A nanobody against a Xanthomonadales antibiotic biosynthesis monooxygenase

The starting design is a nanobody that meets the monooxygenase with all three CDR loops, across a surface of helices and strands.

Target sequence: MSAGDAGIGLVVLYRWRLRPGAEDAFVQAWREITETLLRHGSFGSRLHRGDDGLWYGYAQWPDAATRAAATAAGAVDPALFARMSACIEASFPEIALAPVADLLRLPHNPTPG

Starting nanobody: QVQLVESGGGSVQAGGSLRLSCAASGQTLRLLVVGWFRQAPGKEREGVAALMTIFSFPYYADSVKGRFTVSLDNAKNTVYLQMNSLKPEDTALYYCAAGKRFYKDVFDPKNYDYWGQGTQVTVSA

In silico complex, binder last:
Amino acid sequence: MSAGDAGIGLVVLYRWRLRPGAEDAFVQAWREITETLLRHGSFGSRLHRGDDGLWYGYAQWPDAATRAAATAAGAVDPALFARMSACIEASFPEIALAPVADLLRLPHNPTPG
Amino acid sequence: QVQLVESGGGSVQAGGSLRLSCAASGQTLRLLVVGWFRQAPGKEREGVAALMTIFSFPYYADSVKGRFTVSLDNAKNTVYLQMNSLKPEDTALYYCAAGKRFYKDVFDPKNYDYWGQGTQVTVSA
């Protein structure tokens, strides 16, 4: 089953080594970038710290055309990219992933508590 | 420890097209911005196009918007500049540049750590 049933046609995987001590600033910049991209057709992202010492970003889009349009529109303020880049020691090439099966289930909290 | 080598320059008539290439080697994983600058005789080096390597966000000088396109092939570590609708005013030595950090002032040459040797583009009327 394709993620087309869930409307997800593109996933992008990012990998970084961060400068020591810059983790909180990176998380804040990534949050702001994701919030901006959510207003430009993104389906959001998830940020992870790997046990291999790298940080991993997982971002979802309806398709590559929507991502390209957000990029072409200049949606993200260059100052925000500057803040993020100051945290990064190395950035590995992004990997575009085509969803094949989507079997994720998010935790549910049916009552406040 | 990054080397940048440009290619693809040449002579064309106004209205023509050229594609410049910039092959990067060395510690390329540290590069967060790549870009193109140009310098005509008697003028200061000026920014033309740049790309934030994460997200592939492009930036263009006003004088080239809609005519030039910057792109990156990660598999080949190669940056391209597609130049369409060329004008005599585009005649210059074109430099590839790369930086370890992205700065808000994208076209300030001081923000770039590595430079190629340049490739000549000549546009005749």
């Amino acid at each position: 089953m394709s993620a087309g049933d869930a409307g997800i046609g593109l996933v992008v995987l990012y990998r970084w080594r961060l400068r020591p001590g810059a983790e909180d600033a990176f998380v804040q910049a990534w949050r702001e970038i994701t919030e901006t991209l959510l207003r430009h057709g993104s389906f959001g992202s998830r940020l992870h710290r790997g046990d291999d010492g790298l940080w991993y970003g997982y971002a979802q889009w309806p398709d590559a055309a929507t991502r390209a349009a957000a990029t072409a529109a200049g949606a993200v303020d260059p100052a925000l990219f500057a803040r993020m880049s100051a945290c990064i020691e190395a950035s590995f090439p992004e990997i575009a992933l085509a969803p094949v099966a989507d079997l994720l289930r998010l935790p549910h909290n049916p009552t406040p508590g | 420890q990054v080397q940048l080598v440009e290619s693809g320059g040449g002579s064309v008539q106004a209205g023509g097209s050229l594609r410049l290439s910039c092959a990067a080697s060395g510690q390329t994983l540290r590069l967060l911005v790549v870009g193109w600058f140009r310098q005509a005789p008697g003028k200061e080096r000026e920014g033309v196009a740049a790309l934030m390597t994460i997200f592939s966000f492009p930036y263009y000088a006003d004088s080239v918007k809609g005519r030039f396109t910057v792109s990156l092939d990660n598999a080949k570590n190669t940056v391209y500049l597609q130049m369409n609708s060329l004008k005599p005013e585009d005649t210059a030595l074109y430099y590839c540049a790369a930086g370890k950090r992205f700065y808000k002032d994208v076209f300030d040459p001081k923000n770039y750590d590595y430079w190629g040797q340049g490739t000549q583009v000549t546009v005749s009327a």

Residues are numbered sequentially along each chain, not by an antibody scheme. Nothing here is measured in a lab: every structure is computed, and every outcome rests on how a prediction model scores the interface.

In CDR1, L29 forms a backbone hydrogen bond with the target's strand residue S91, and L32 lies against target S85 and I88. In CDR2, I54 and F55 sit among the target's Y14, W16, W30, I33, F81 and M84. In CDR3, F102 rests on the helix bearing target P78, F81 and A82. Each mutant is built on and compared with the template, the best design so far.

1. Q: What does R30I/L32F do in CDR1? A: It is predicted to diminish binding greatly. I30 removes a positive charge near target R19 and touches target P93, but F32 keeps no stable contact where leucine met target S85 and I88. Binder L29 also loses its hydrogen bond to target S91. The ring may be too bulky here, though either change could have dislodged the loop.

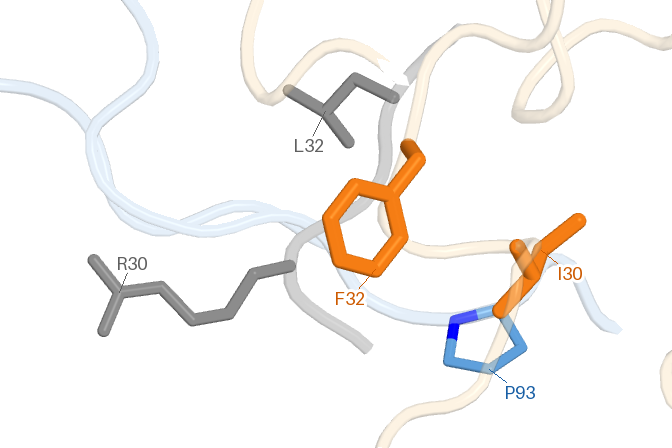
R30I/L32F near target P93, with the old binder laid onto the new pose, old side chains gray, new ones orange and target residues blue. In every panel, a dashed line is a polar contact in that particular model; a bond that most other predictions lack is treated as absent in the text.

2. Q: How does R30P/F102W fare? A: This mutant is far less likely to bind, by the model. No reliable pose emerges, so there are no new contacts to read. Proline restricts the CDR1 backbone, and tryptophan needs more room than F102 takes against target P78, F81 and A82; either could be responsible.

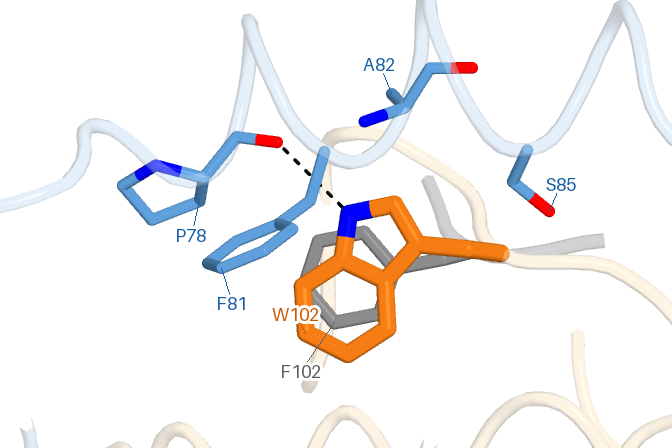
F102W with target P78, F81, A82 and S85.

3. Q: What about reversing a CDR3 charge with K104E? A: The change is predicted to boost binding, and it enters the template. Lysine touched target A79, while glutamate touches both P78 and A79. The added packing may help, but E104 also sits near the like charge of target D77, so the contacts do not fully explain the gain.

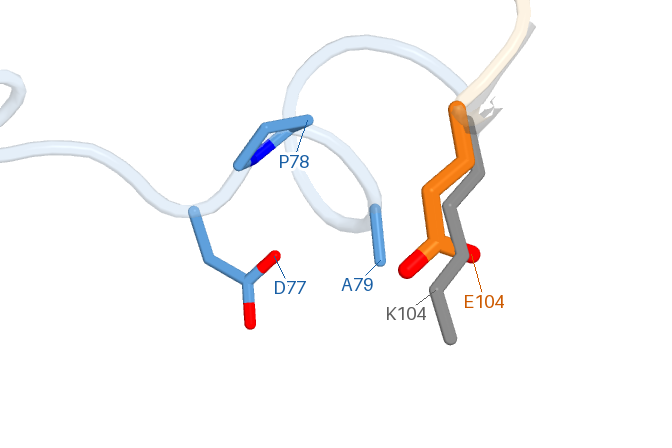
K104E with target D77, P78 and A79.

4. Q: What follows from F57V/Y103I, in CDR2 and CDR3? A: The mutant is far inferior by the score. Valine keeps target T71 and F81 but no longer reaches G74 and V76 in the target's loop, as the ring did. Position 103 only grazes the target before and after, and binder R101 loses target A86. The shorter reach of V57 may matter, but the two changes are not separated.

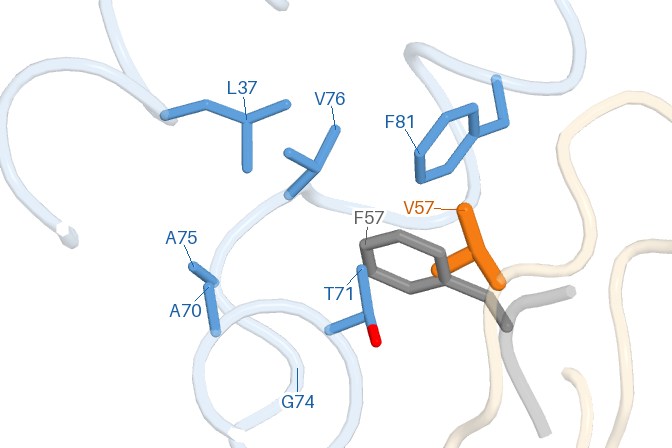
F57V with target T71, G74, V76 and F81 among its surroundings.

5. Q: How does the model treat I54K in CDR2? A: It predicts greatly diminished binding. Isoleucine lay against target Y14, W16, M84 and S91, whereas lysine keeps only Y14 and S91. The likely cost is a charge placed in a largely nonpolar site, together with the lost hydrophobic packing.

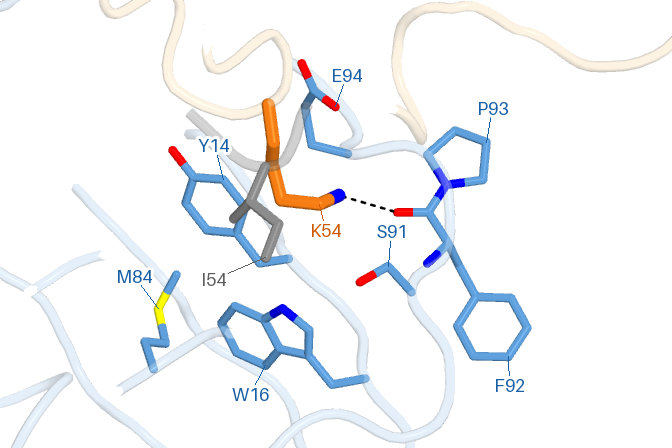
I54K with target Y14, W16, M84 and S91.

6. Q: What happens with I54W/Y59D? A: By the model, this mutant is much less likely to bind, and it cannot be placed with confidence. Tryptophan may crowd the space beside target Y14 and W16, while aspartate removes the ring that lay on target P78. Without a dependable structure, both explanations are guesses.

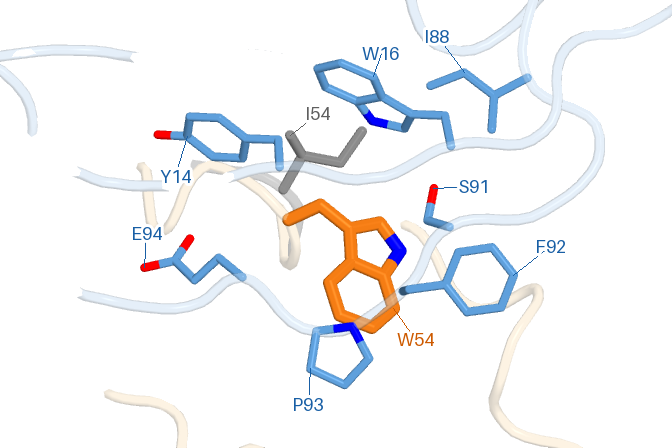
I54W with target Y14, W16, I88 and S91.

7. Q: Where does L29S/R101Y leave the design? A: It is inferior by the score. S29 keeps the backbone hydrogen bond to target S91 and the contact with F92. In CDR3, arginine rested on target A86, but tyrosine only brushes S85, A86 and I88. That looser fit is a plausible cause, although a cost from serine cannot be excluded.

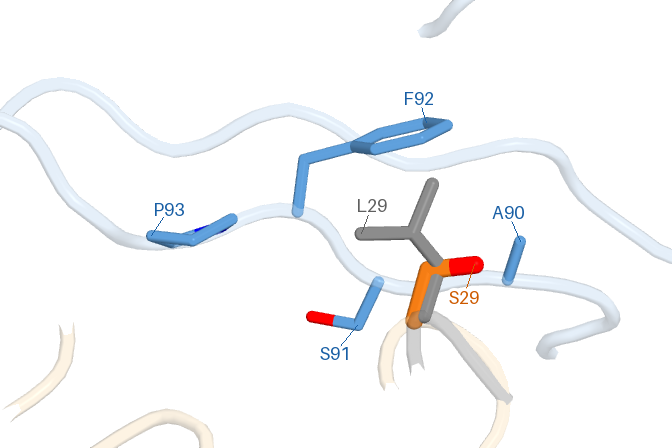
L29S with target A90, S91, F92 and P93.

8. Q: What is the effect of L32I/F102L? A: The pair is predicted to diminish binding. I32 keeps target S85 but loses I88. L102 keeps target F81 and A82 but gives up P78 and the backbone hydrogen bond to S85. Binder I54 shifts too, trading its packing on target Y14, W16 and S91 for F81, S85 and a backbone hydrogen bond to W16.

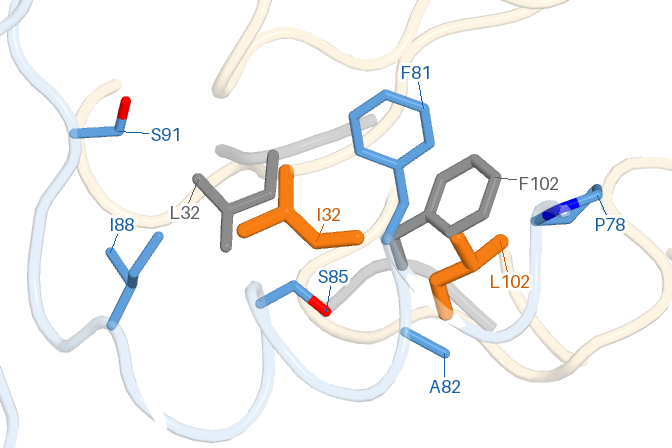
L32I/F102L with target P78, F81, A82, S85 and I88.

9. Q: And L32I alone? A: Predicted binding is about the same, so the template keeps leucine. Isoleucine, of equal size and similar chemistry, touches the same target S85 and I88. This suggests that the previous loss comes from F102L, by itself or in combination with I32.

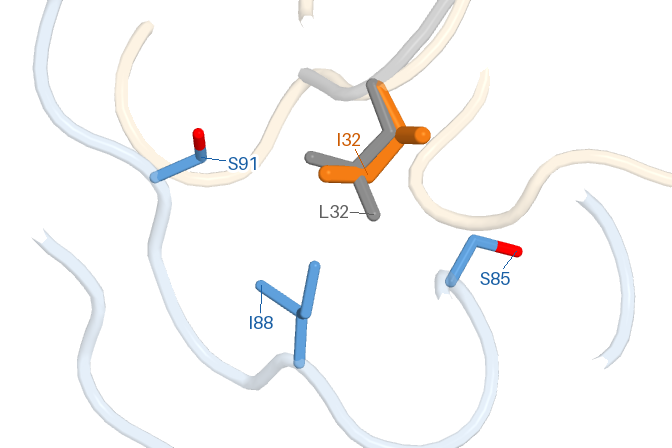
L32I with target S85, I88 and S91.

10. Q: What does M52F/F55Y bring to CDR2? A: The mutant is more likely to bind, by the model, and both changes join the template. F52 meets target F81 as methionine did, now offering a ring to a ring. Y55 keeps target Y14, I33, F81 and M84 and exchanges W30 for L37. The aromatic pair may fill this hydrophobic surface better, though neither change can be credited alone.

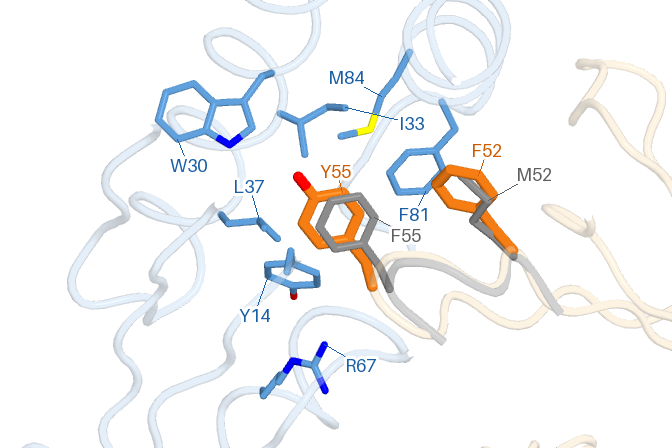
M52F/F55Y with target Y14, W30, I33, L37, F81 and M84.

11. Q: How does L32T/I54F compare? A: It is inferior by the score. The smaller threonine keeps target S85 but loses I88. F54 still touches target Y14, W16 and S91, yet misses M84. Each change gives up a hydrophobic partner, so either may contribute to the decline.

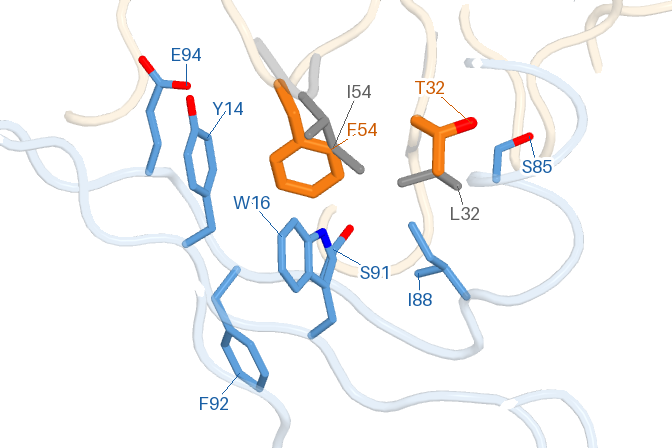
L32T/I54F with target Y14, W16, S85, I88 and S91.

12. Q: What if CDR1 takes L29N? A: The mutant is about as likely to bind, by the model, and the template stays as it is. Asparagine preserves the hydrogen bond to target S91 and the contact with F92. That bond joins two backbones, which probably explains why a polar side chain can stand in for leucine.

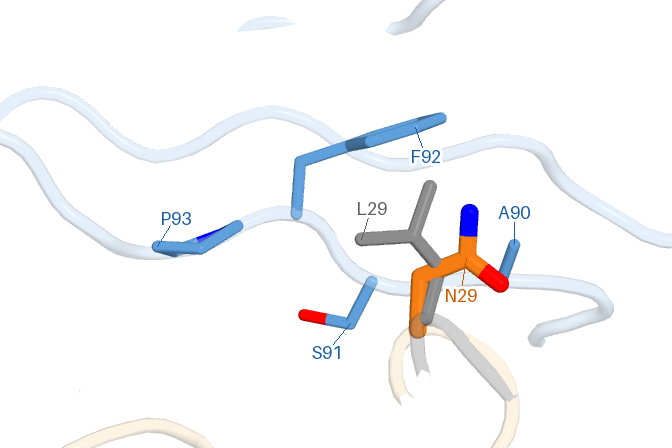
L29N with target A90, S91, F92 and P93.

13. Q: What comes of F102H in CDR3? A: It is predicted to diminish binding. Histidine touches target F81, A82 and S85 and hydrogen bonds to S85, but loses P78. CDR1 rearranges: binder R30 now bonds to target S91 and the F92 backbone, while binder L29 lets go of both. A polar ring may suit this mostly nonpolar helix face poorly, with effects that spread to another loop.

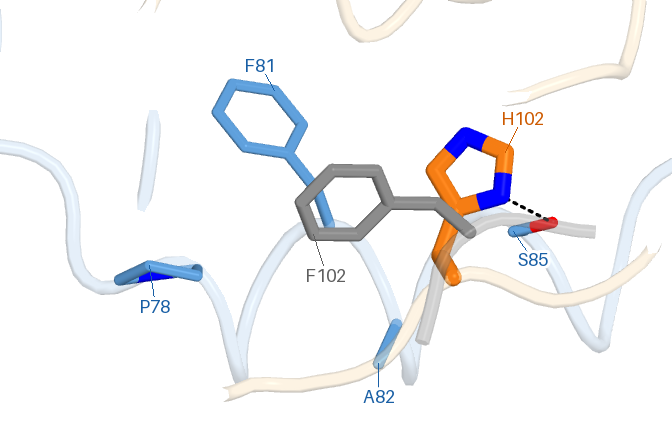
F102H with target P78, F81, A82 and S85.

14. Q: How does L32N/F102L turn out? A: It is superior by the score and becomes the template. N32 gives up target I88 but hydrogen bonds to both the side chain and backbone of S85, which leucine's side chain cannot do. L102 loses target P78 yet keeps F81, A82 and its backbone bond to S85. Binder I54 moves from packing on target Y14, W16 and S91 to S85 and I88, and gains a backbone bond to W16. Mutant 8 also carries L102, so the richer bonding around S85 may make the difference, but its CDR2 differs as well.

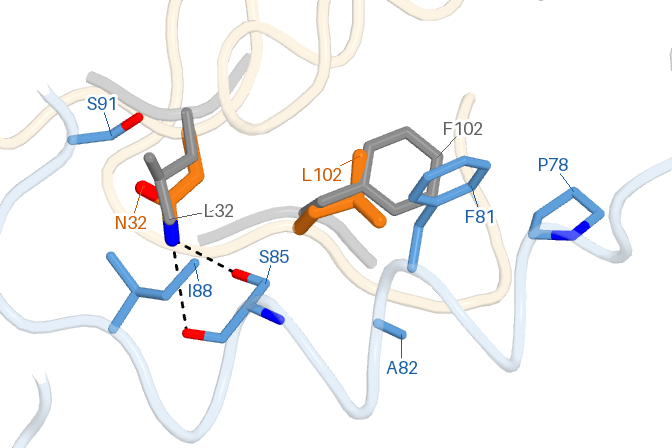
L32N/F102L with target P78, F81, A82, S85 and I88.

15. Q: What does the model make of L29V/F52Y? A: It predicts a large drop in binding. V29 retains its contacts with target S91 and F92, while Y52 keeps target F81 but loses P78. Binder N32 loses its bond to the target S85 backbone and gains one to S91, and binder I54 loses its bond to target W16. Either change may be unsettling the arrangement around S85.

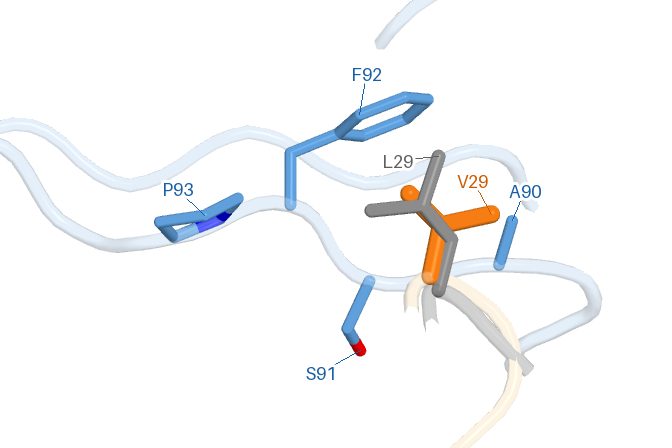
L29V with target A90, S91, F92 and P93.

16. Q: What about Y103I by itself? A: The mutant is far less likely to bind, by the model. Both side chains merely skim target A82, so direct contacts do not explain the loss. Binder V106 comes away from target P78, hinting that tyrosine supports the shape of CDR3. It also follows that F57V need not be the cause of the drop in mutant 4.

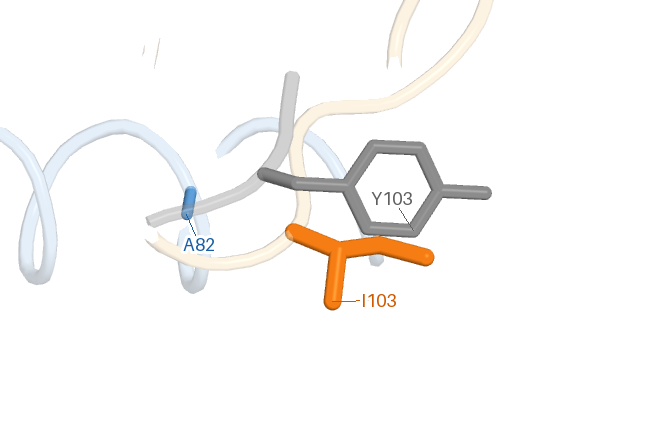
Y103I with target A82.

17. Q: What is the result of R101E/L102F in CDR3? A: The mutant is inferior by the score. E101 exchanges packing on target A86 for a salt bridge with R19 and a hydrogen bond to S85, and F102 regains target P78. However, binder N32 loses its bond to the target S85 backbone, and binder I54 its bond to target W16. These losses may outweigh the attractive new contacts.

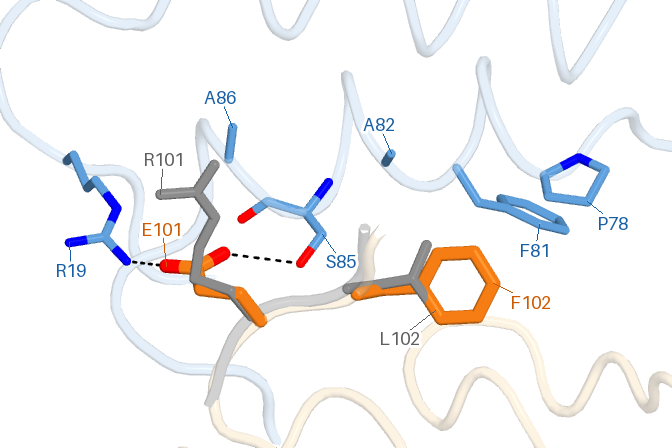
R101E/L102F with target R19, P78, F81, A82, S85 and A86.

The best design overall is mutant 14, carrying L32N/M52F/F55Y/F102L/K104E. It is far superior to the start by the score, and its interface is predicted with confidence.

Final nanobody: QVQLVESGGGSVQAGGSLRLSCAASGQTLRLNVVGWFRQAPGKEREGVAALFTIYSFPYYADSVKGRFTVSLDNAKNTVYLQMNSLKPEDTALYYCAAGKRLYEDVFDPKNYDYWGQGTQVTVSA

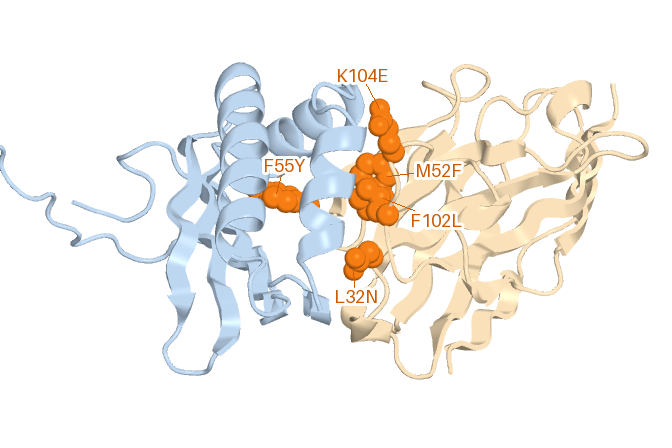
The whole final complex, with the target pale blue, the binder pale orange and side chains that differ from the start as orange spheres.

For this target, the predictions favor a hydrophobic core held in place by a few hydrogen bonds. Binder F52, Y55 and F57 gather aromatic rings around target F81, with Y55 also reaching Y14, W16, I33, L37 and M84. Binder position 54 does best with isoleucine among the residues tried. Target S85 is the polar anchor, bonded by binder N32 and the backbone of L102, two residues that are favored as a pair. Binder position 29 pairs its backbone with target S91 and accepts leucine or asparagine. In CDR3, the predictions favor keeping R101 and Y103 and placing glutamate at 104.

The clearest changes to avoid in the binder are lysine at 54, histidine at 102 and isoleucine at 103. Large rings at 32 or 54 and tryptophan at 102 are suspect too, though they appear only alongside other changes. An added salt bridge is no assurance of better predicted binding when the hydrogen bonds to target S85 and W16 are disturbed.